Client: The target is a Xaa-Pro dipeptidyl-peptidase-like domain-containing protein from Mucorales.

Target sequence: MPTKRVQLESRQDQIKIEIKITDNGSYSADLTGVIIAHPYGPLGGNMQNNVVVALHKFFANRGYVTVRLNFRGCGRSEGKTSWTGMSEREDYQTVVDYLTEQYPKLSRLILCGYSYGSMIASTIRPASVSCSYLLISYPLSVMWLLATMKYSYFRAEAKKLLQDQEDCLLLFGSKDQFTGVNSYQKWFKTITSEQVDQVMIEGADHFWFHNEERLITEVDRWLERHIHSSK

Starting minibinder sequence: YTFSELKALLKEAYKKFLKPGKKWVKRMHEWYAAIKNGESKEVIAKAKAAADKAHVVMKKPAKHYKEIFEELQEVYNSQ

Computed backbone of the complex, before any changes:
């Protein structure tokens, strides 16, 4: 099962954005793509992150066309990390555009991100394909740093997503070091959409070391309820 | 360093990053407020210089955290 490295040109400013893509070549008429974004680059995030790699392997083994990216300024991607997250949205959208162009039969996208990557993914609205959102360890209490002058924008986009009847899994650990369980629970009480599943994994923290399979089990359960059963 | 030692180092590195990180964000907001409020070019330039200085101060503890996290990830992946 070949995973290949591809360099994409950013739709915003033409800098090179590195991706790794796995395509098993075994599709039904309905093709699903998955895009996985890593945690905050200035604090060590990149596409080799344990959560990102575990998700990539899981989705690829399920026969999805699966992509993970390095945001600008990370790994072999060019440019510098923005302090607003707005350029990183364009990096993510560049991958969306690539998949929709390369796979004309693509009928669905799962927009996935871990930590910072989930903040970015939550703002992406593909025009031509239906989508679902997988947001892991959403960085609710540290967005002041991650999005700086654009905090209100990212909060508003997440609120809109969670009210818009889009299939979404919010997955987080009860011992997350950055967003306390009380903050997640308070946030959850504001969510009224029946299409939003919230799963807290007891004892897991923000980093998921030694807990990747528990995370994957919940993702697999979500797919069976919301993606596969609704065909 | 072992996996457990790197986890402890990461926790301490985050503590050292947090205060400079908060200061940088505060200076960024002050710089943009000066622009929005139509302050003089001198006031705006001073606010920008303060934000740039706070960013430089934050970079060292951020890089330290990053290096520990990257080593932690490598140790974990090699298991």
């Amino acid at each position: 099962m070949p995973t290949k490295r591809v360099q994409l040109e950013s739709r915003q400013d033409q800098i090179k954005i590195e991706i790794k893509i796995t395509d098993n070549g075994s599709y039904s008429a309905d093709l699903t793509g998955v895009i996985i974004a890593h945690p905050y680059g200035p604090l060590g995030g990149n596409m080799q992150n344990n959560v990102v790699v575990a998700l990539h392997k899981f989705f690829a083994n399920r026969g999805y066309v699966t992509v993970r990216l390095n945001f600008r300024g990370c790994g072999r991607s060019e440019g510098k990390t923005s302090w607003t997250g707005m350029s990183e949205r364009e990096d993510y959208q560049t991958v969306v555009d690539y998949l929709t162009e390369q796979y004309p039969k693509l009928s669905r996208l799962i927009l996935c991100g871990y930590s910072y990557g989930s903040m970015i993914a939550s703002t992406i609205r593909p025009a031509s394909v239906s989508c679902s959102y997988l947001l892991i360890s959403y960085p609710l209490s540290v967005m002041w740093l991650l999005a700086t002058m654009k905090y209100s924008y990212f909060r508003a986009e997440a609120k809109k997503l969670l009210q818009d009847q889009e299939d979404c899994l919010l997955l987080f650990g009860s011992k997350d070091q950055f967003t306390g369980v009380n903050s997640y629970q308070k946030w959850f009480k504001t969510i009224t959409s029946e299409q939003v599943d919230q799963v807290m994994i007891e004892g897991a923290d923000h980093f998921w070391f030694h807990n990747e399979e528990r995370l994957i089990t919940e993702v697999d359960r979500w797919l069976e309820r919301h993606i596969h059963s609704s065909k | 360093y072992t996996f457990s030692e790197l986890k402890a180092l990461l926790k301490e590195a985050y503590k050292k990053f947090l205060k400079p990180g908060k200061k940088w964000v505060k200076r960024m907001h002050e710089w943009y407020a000066a622009i929005k409020n139509g302050e003089s070019k001198e006031v705006i330039a001073k606010a920008k210089a303060a934000a740039d200085k706070a960013h430089v101060v934050m970079k060292k503890p951020a890089k330290h955290y990053k290096e520990i996290f990257e080593e932690l990830q490598e140790v974990y992946n090699s298991q």

Consultant: The structures and binding effects discussed here, however plausible, are computed rather than measured.

Client: Does F3M make the binder stick better to the target?

Consultant: No, it is predicted to make binding worse. Phe3, in the binder's first helix, rests against the target's Phe209 and His210. With methionine there, the complex has no reliable pose, so I cannot describe new contacts. A flexible chain may be a poor replacement for a flat ring against those aromatic neighbours.

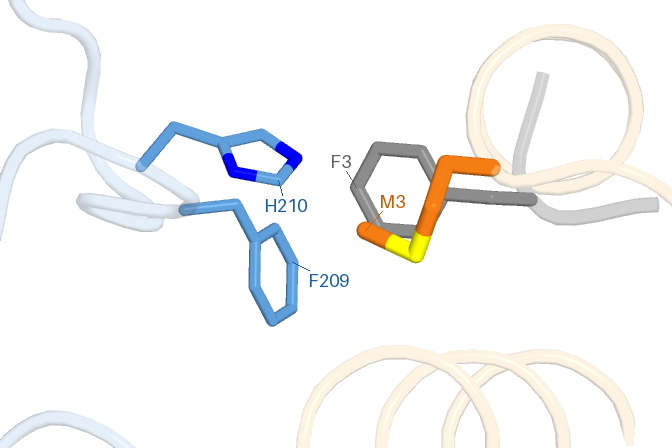
F3M near the target's Phe209 and His210, with the variant overlaid on the earlier design's pose, the old side chain gray, the new one orange and target residues blue. Here and below, any dashes link polar atoms that lie close in one sampled model; the text goes by what most predictions agree on, which may be fewer bonds.

Client: What would you expect F69W to do to the strength of binding?

Consultant: Probably weaken it. Phe69, in the binder's second helix, lies against the target's Gly44 and Phe207. The tryptophan variant cannot be placed with confidence. My inference is that its fused rings are too broad for a spot so close to the target's backbone.

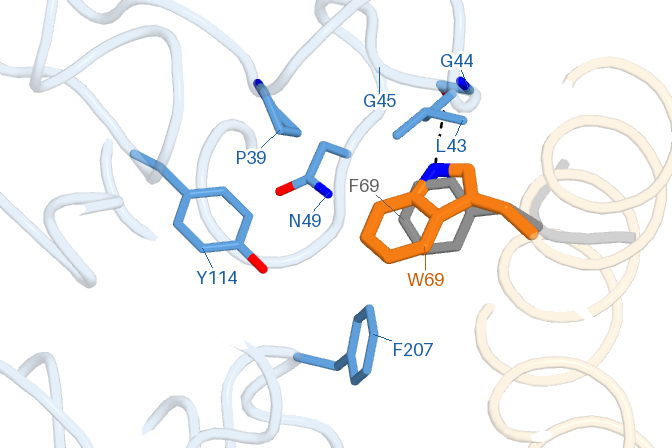
F69W, with target residues including Gly44, Asn49 and Phe207.

Client: Is binding lost with Q73R?

Consultant: Yes, predicted binding declines. The binder's Gln73, in the second helix, touches the target's Asn49 and Asn50 and hydrogen bonds to the backbone of Asn50. Arginine leaves the binding arrangement uncertain. Being longer and charged, it may not fit where a neutral amide does.

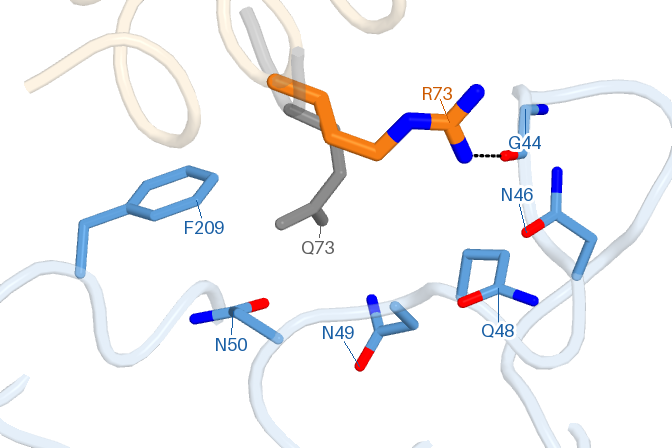
Q73R, with target residues including Gln48, Asn49 and Asn50.

Client: Does L72I give a better grip on the target?

Consultant: No, the modelled grip is worse. Leu72, also in the second helix, leans on the target's Phe209, and no dependable pose emerges for the variant. Isoleucine is just as hydrophobic but branches nearer the backbone, which could spoil the fit against that ring.

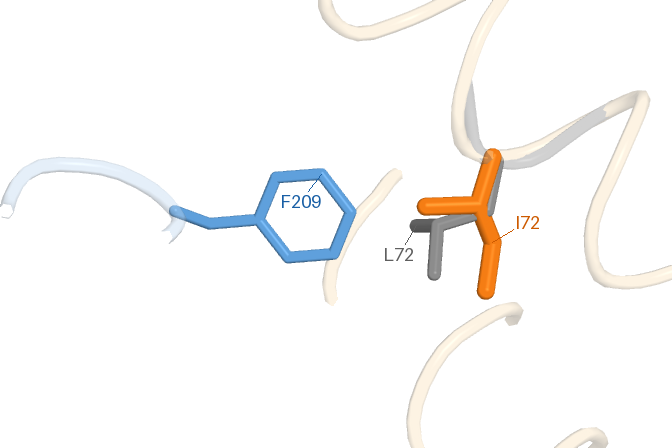
L72I beside the target's Phe209.

Client: What effect, if any, should Y14L have?

Consultant: Probably none on predicted binding. Leucine at this first-helix position meets the target's Phe178, as tyrosine does, so a nonpolar side chain seems sufficient. Elsewhere, the binder's Met28 gains contact with the target's Met149, while its Trp24 leaves Leu145 and its Gln73 loses both the Asn49 contact and the bond to the Asn50 backbone. The starting sequence remains the best design so far.

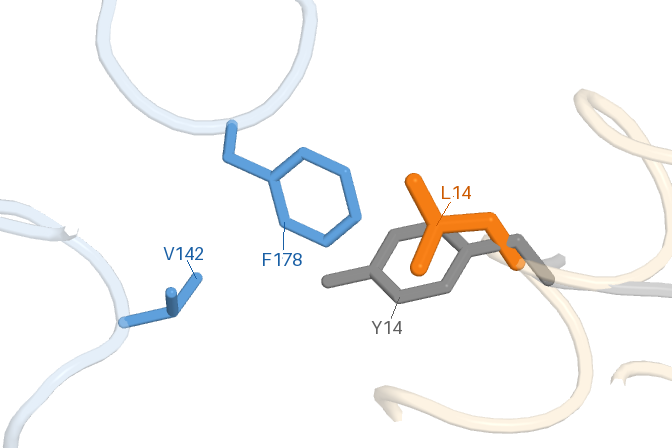
Y14L near the target's Val142 and Phe178.

Client: Does binding suffer with Q73N?

Consultant: Yes, it is expected to decline, and the variant has no trustworthy pose. Asparagine keeps the amide but is one carbon shorter, so it may fall short of the target's Asn50 backbone. Taken with the arginine result, this suggests that the binder's position 73 needs glutamine's particular reach.

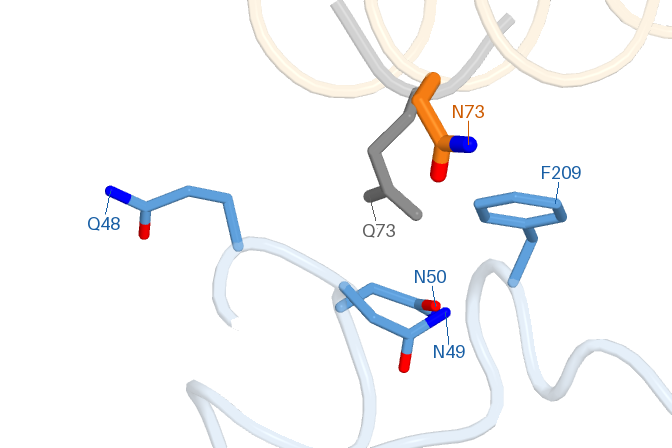
Q73N, with the target's Gln48, Asn49, Asn50 and Phe209.

Client: Would Y32H help the binder hold on?

Consultant: Yes, it improves predicted binding. Tyr32, in the first helix, contacts the target's Trp83 and Met149, whereas histidine keeps only Met149. A smaller ring might sit more comfortably there, but the contacts alone do not explain the gain. This variant becomes the best design so far.

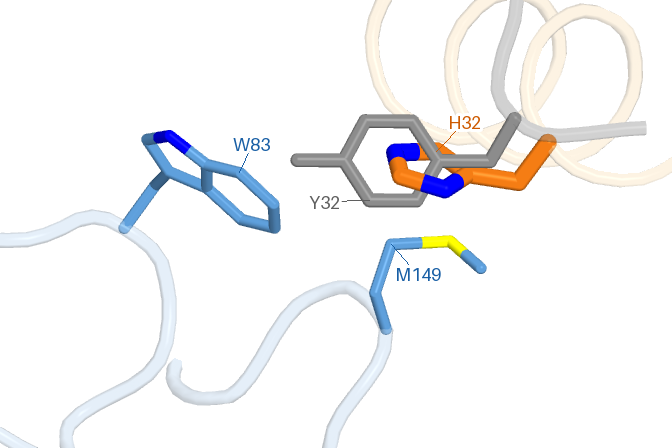
Y32H, with the target's Trp83 and Met149.

Client: On that background, what do you expect from F69Y?

Consultant: Probably much stronger binding. Tyrosine preserves phenylalanine's contacts with the target's Gly44 and Phe207, and its hydroxyl adds a hydrogen bond to the target's Asn49. One helical turn away, the binder's Gln73 gains a further hydrogen bond to Asn50 and a contact with Phe209. The site appears to suit a single ring with a polar tip, which extends the side chain without tryptophan's width. F69Y is carried forward with Y32H.

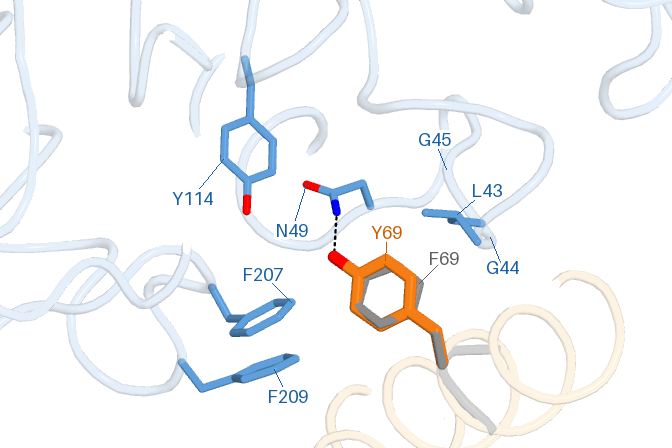
F69Y, with target residues including Gly44, Asn49, Phe207 and Phe209.

Client: Is binding lost with H29K/N77R?

Consultant: No, the prediction is a large gain. In the binder's first helix, His29 touches the target's Met149, while lysine has no settled partner. In the second helix, Asn77 only grazes the target's Gln48, while the longer arginine hydrogen bonds to its backbone. The binder's Met28 also loses contact with Trp83. The new bond could contribute, but the substitutions arrive together, so neither can be given the credit. Both join the best design so far.

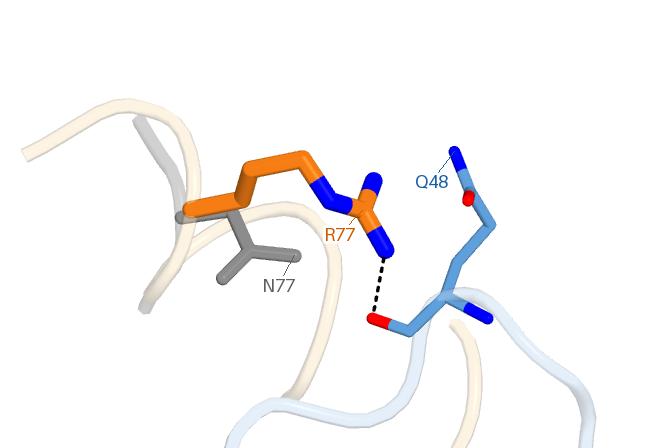
N77R beside the target's Gln48.

Client: Does H55D make the binder stick better?

Consultant: No, computed binding stays roughly where it is. His55, in the second helix, lies against the target's Trp83, and aspartate makes no lasting contact. Meanwhile, the binder's Met28 shifts from the target's Met149 to Trp83, which may offset the loss. His55 is retained.

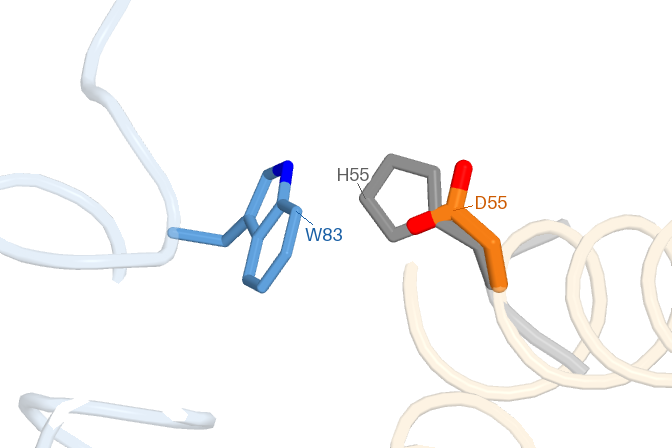
H55D beside the target's Trp83.

Client: What is M28E likely to do to binding strength?

Consultant: Probably increase it, according to the prediction. Met28, in the first helix, contacts the target's Met149, which glutamate hardly reaches. However, the binder's Met58 now settles against the target's Trp83. Glutamate shows no hydrogen bond or salt bridge to the target, so the benefit may be indirect, through repacking around Trp83. M28E is added to the best design so far.

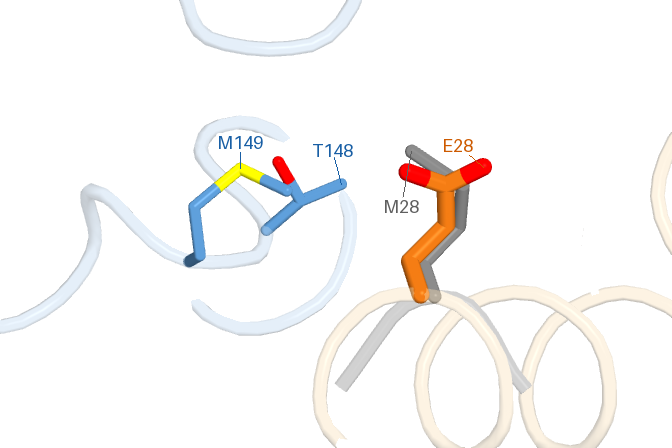
M28E near the target's Thr148 and Met149.

Client: Does K59R cost any binding?

Consultant: No, predicted binding is preserved. Lysine and arginine at this second-helix position both just skim the target's Trp83. Exchanging one long, positive side chain for another at the rim seems to matter little, and Lys59 stays.

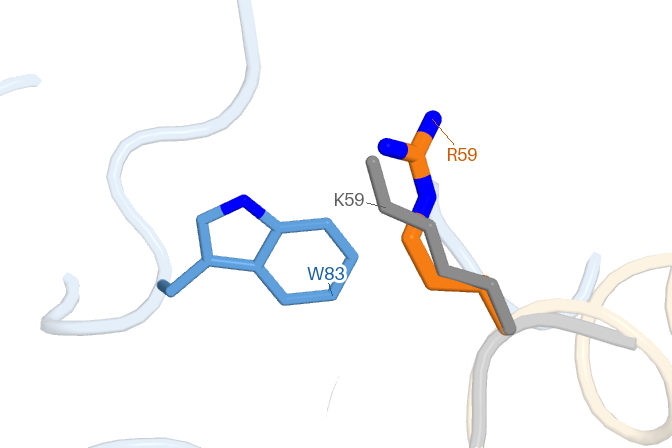
K59R near the target's Trp83.

Client: Does R77K tighten the interaction?

Consultant: No, modelled binding is about the same. The binder's Arg77 hydrogen bonds to the backbone of the target's Gln48, while lysine finds no regular contact. That bond therefore looks dispensable, a reason for caution in attributing the H29K/N77R gain to it. The shared positive charge might matter, or the change at position 29 might. Arg77 is kept.

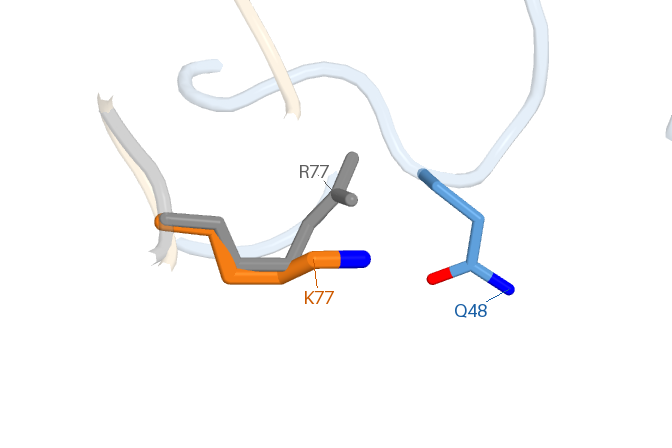
R77K beside the target's Gln48.

Client: What would you expect of K22M?

Consultant: Probably no real change in binding. Both lysine and methionine at this first-helix position lie against the target's Trp144. The contact presumably relies on the nonpolar stretch of the side chain, which either can supply. The best design so far keeps Lys22.

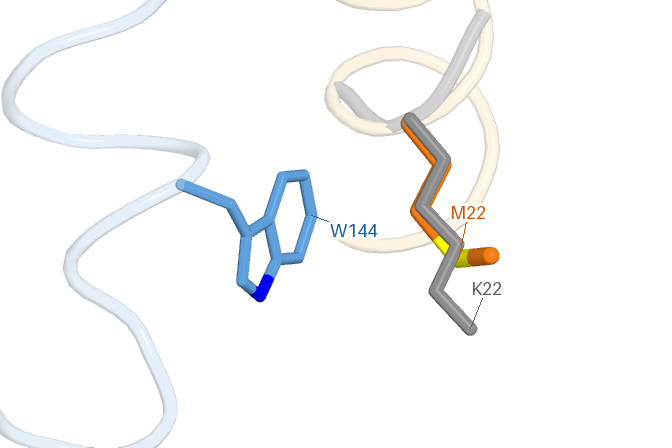
K22M beside the target's Trp144.

Client: Is binding lost with V25I/E28A?

Consultant: Yes, it is predicted to fall. Both positions are in the binder's first helix. Val25 contacts the target's Trp144, Leu145 and Thr148, and isoleucine gives up Thr148. Glu28 brushes Met149, and alanine only brushes Thr148 and Met149. The binder's Trp31 gains contact with Met149, but its Trp24 loses Leu145 and its Met58 loses Trp83. The larger isoleucine may displace the helix, or removing glutamate may undo the packing around Trp83. This variant cannot separate those explanations, and neither substitution is kept.

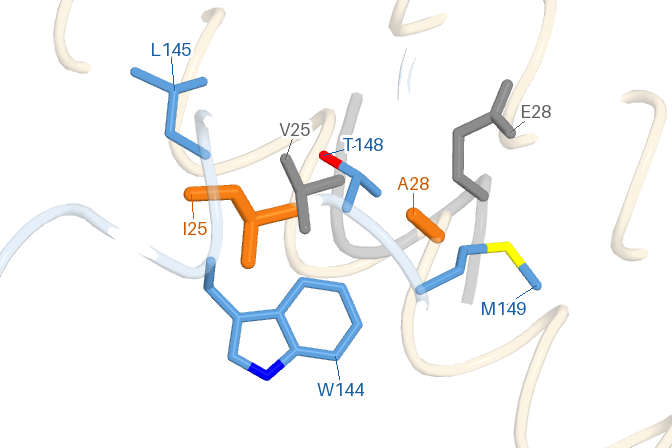
V25I/E28A, with the target's Trp144, Leu145, Thr148 and Met149.

Client: Which design comes out best overall?

Consultant: The one carrying M28E/H29K/Y32H/F69Y/N77R. It is predicted to bind far better than the starting design, and its interface is modelled with confidence.

Final sequence: YTFSELKALLKEAYKKFLKPGKKWVKREKEWHAAIKNGESKEVIAKAKAAADKAHVVMKKPAKHYKEIYEELQEVYRSQ

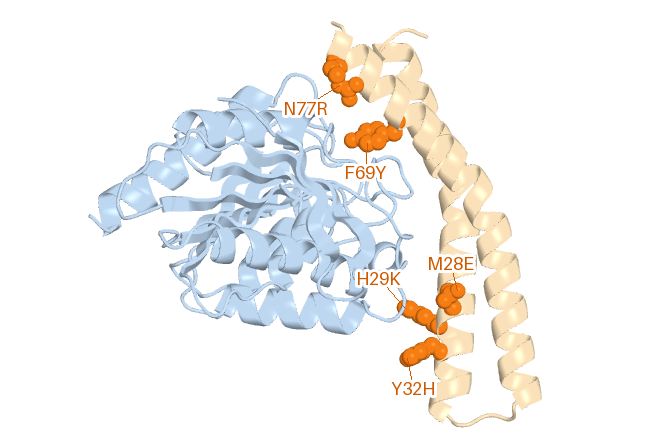
The whole final complex, with the target pale blue, the binder pale orange and the side chains that differ from the start as orange spheres.

Client: What does this target want from a binder?

Consultant: The predictions favor hydrophobic packing across its loops and helices, joined to well-placed hydrogen bonds around its Asn49 and Asn50. In the binder's second helix, that means Tyr69 against the target's Gly44 and Phe207 with its hydroxyl reaching Asn49, Leu72 against Phe209, and Gln73 bonding to Asn50. The binder's Tyr76 bonds to the target's Glu212 and the His210 backbone, while Tyr65 and Lys66 cover Leu43, though none of those three is varied here.

In the first helix, the predictions favor Phe3 against the target's Phe209. The binder's Leu10 meets Phe207, and its Phe17, Leu18, Trp24 and Val25 supply nonpolar surface for the target's Leu43, Trp83, Trp144 and Leu145. Binder position 14 accepts tyrosine or leucine, and position 22 lysine or methionine.

Near the target's Trp83 and Met149, the predictions favor histidine over tyrosine at binder position 32 and glutamate over methionine at 28, even though both touch the target less. Lys29 and Arg77 are favored as a pair, with lysine serving about as well at 77. Binder positions 55 and 59 tolerate the alternatives tried.

The predictions argue against methionine at binder position 3, tryptophan at 69, isoleucine at 72, arginine or asparagine at 73, and V25I/E28A together. Around the target's Asn50, Phe207 and Phe209, they favor matching side-chain shape and length closely, since similar chemistry alone is not enough.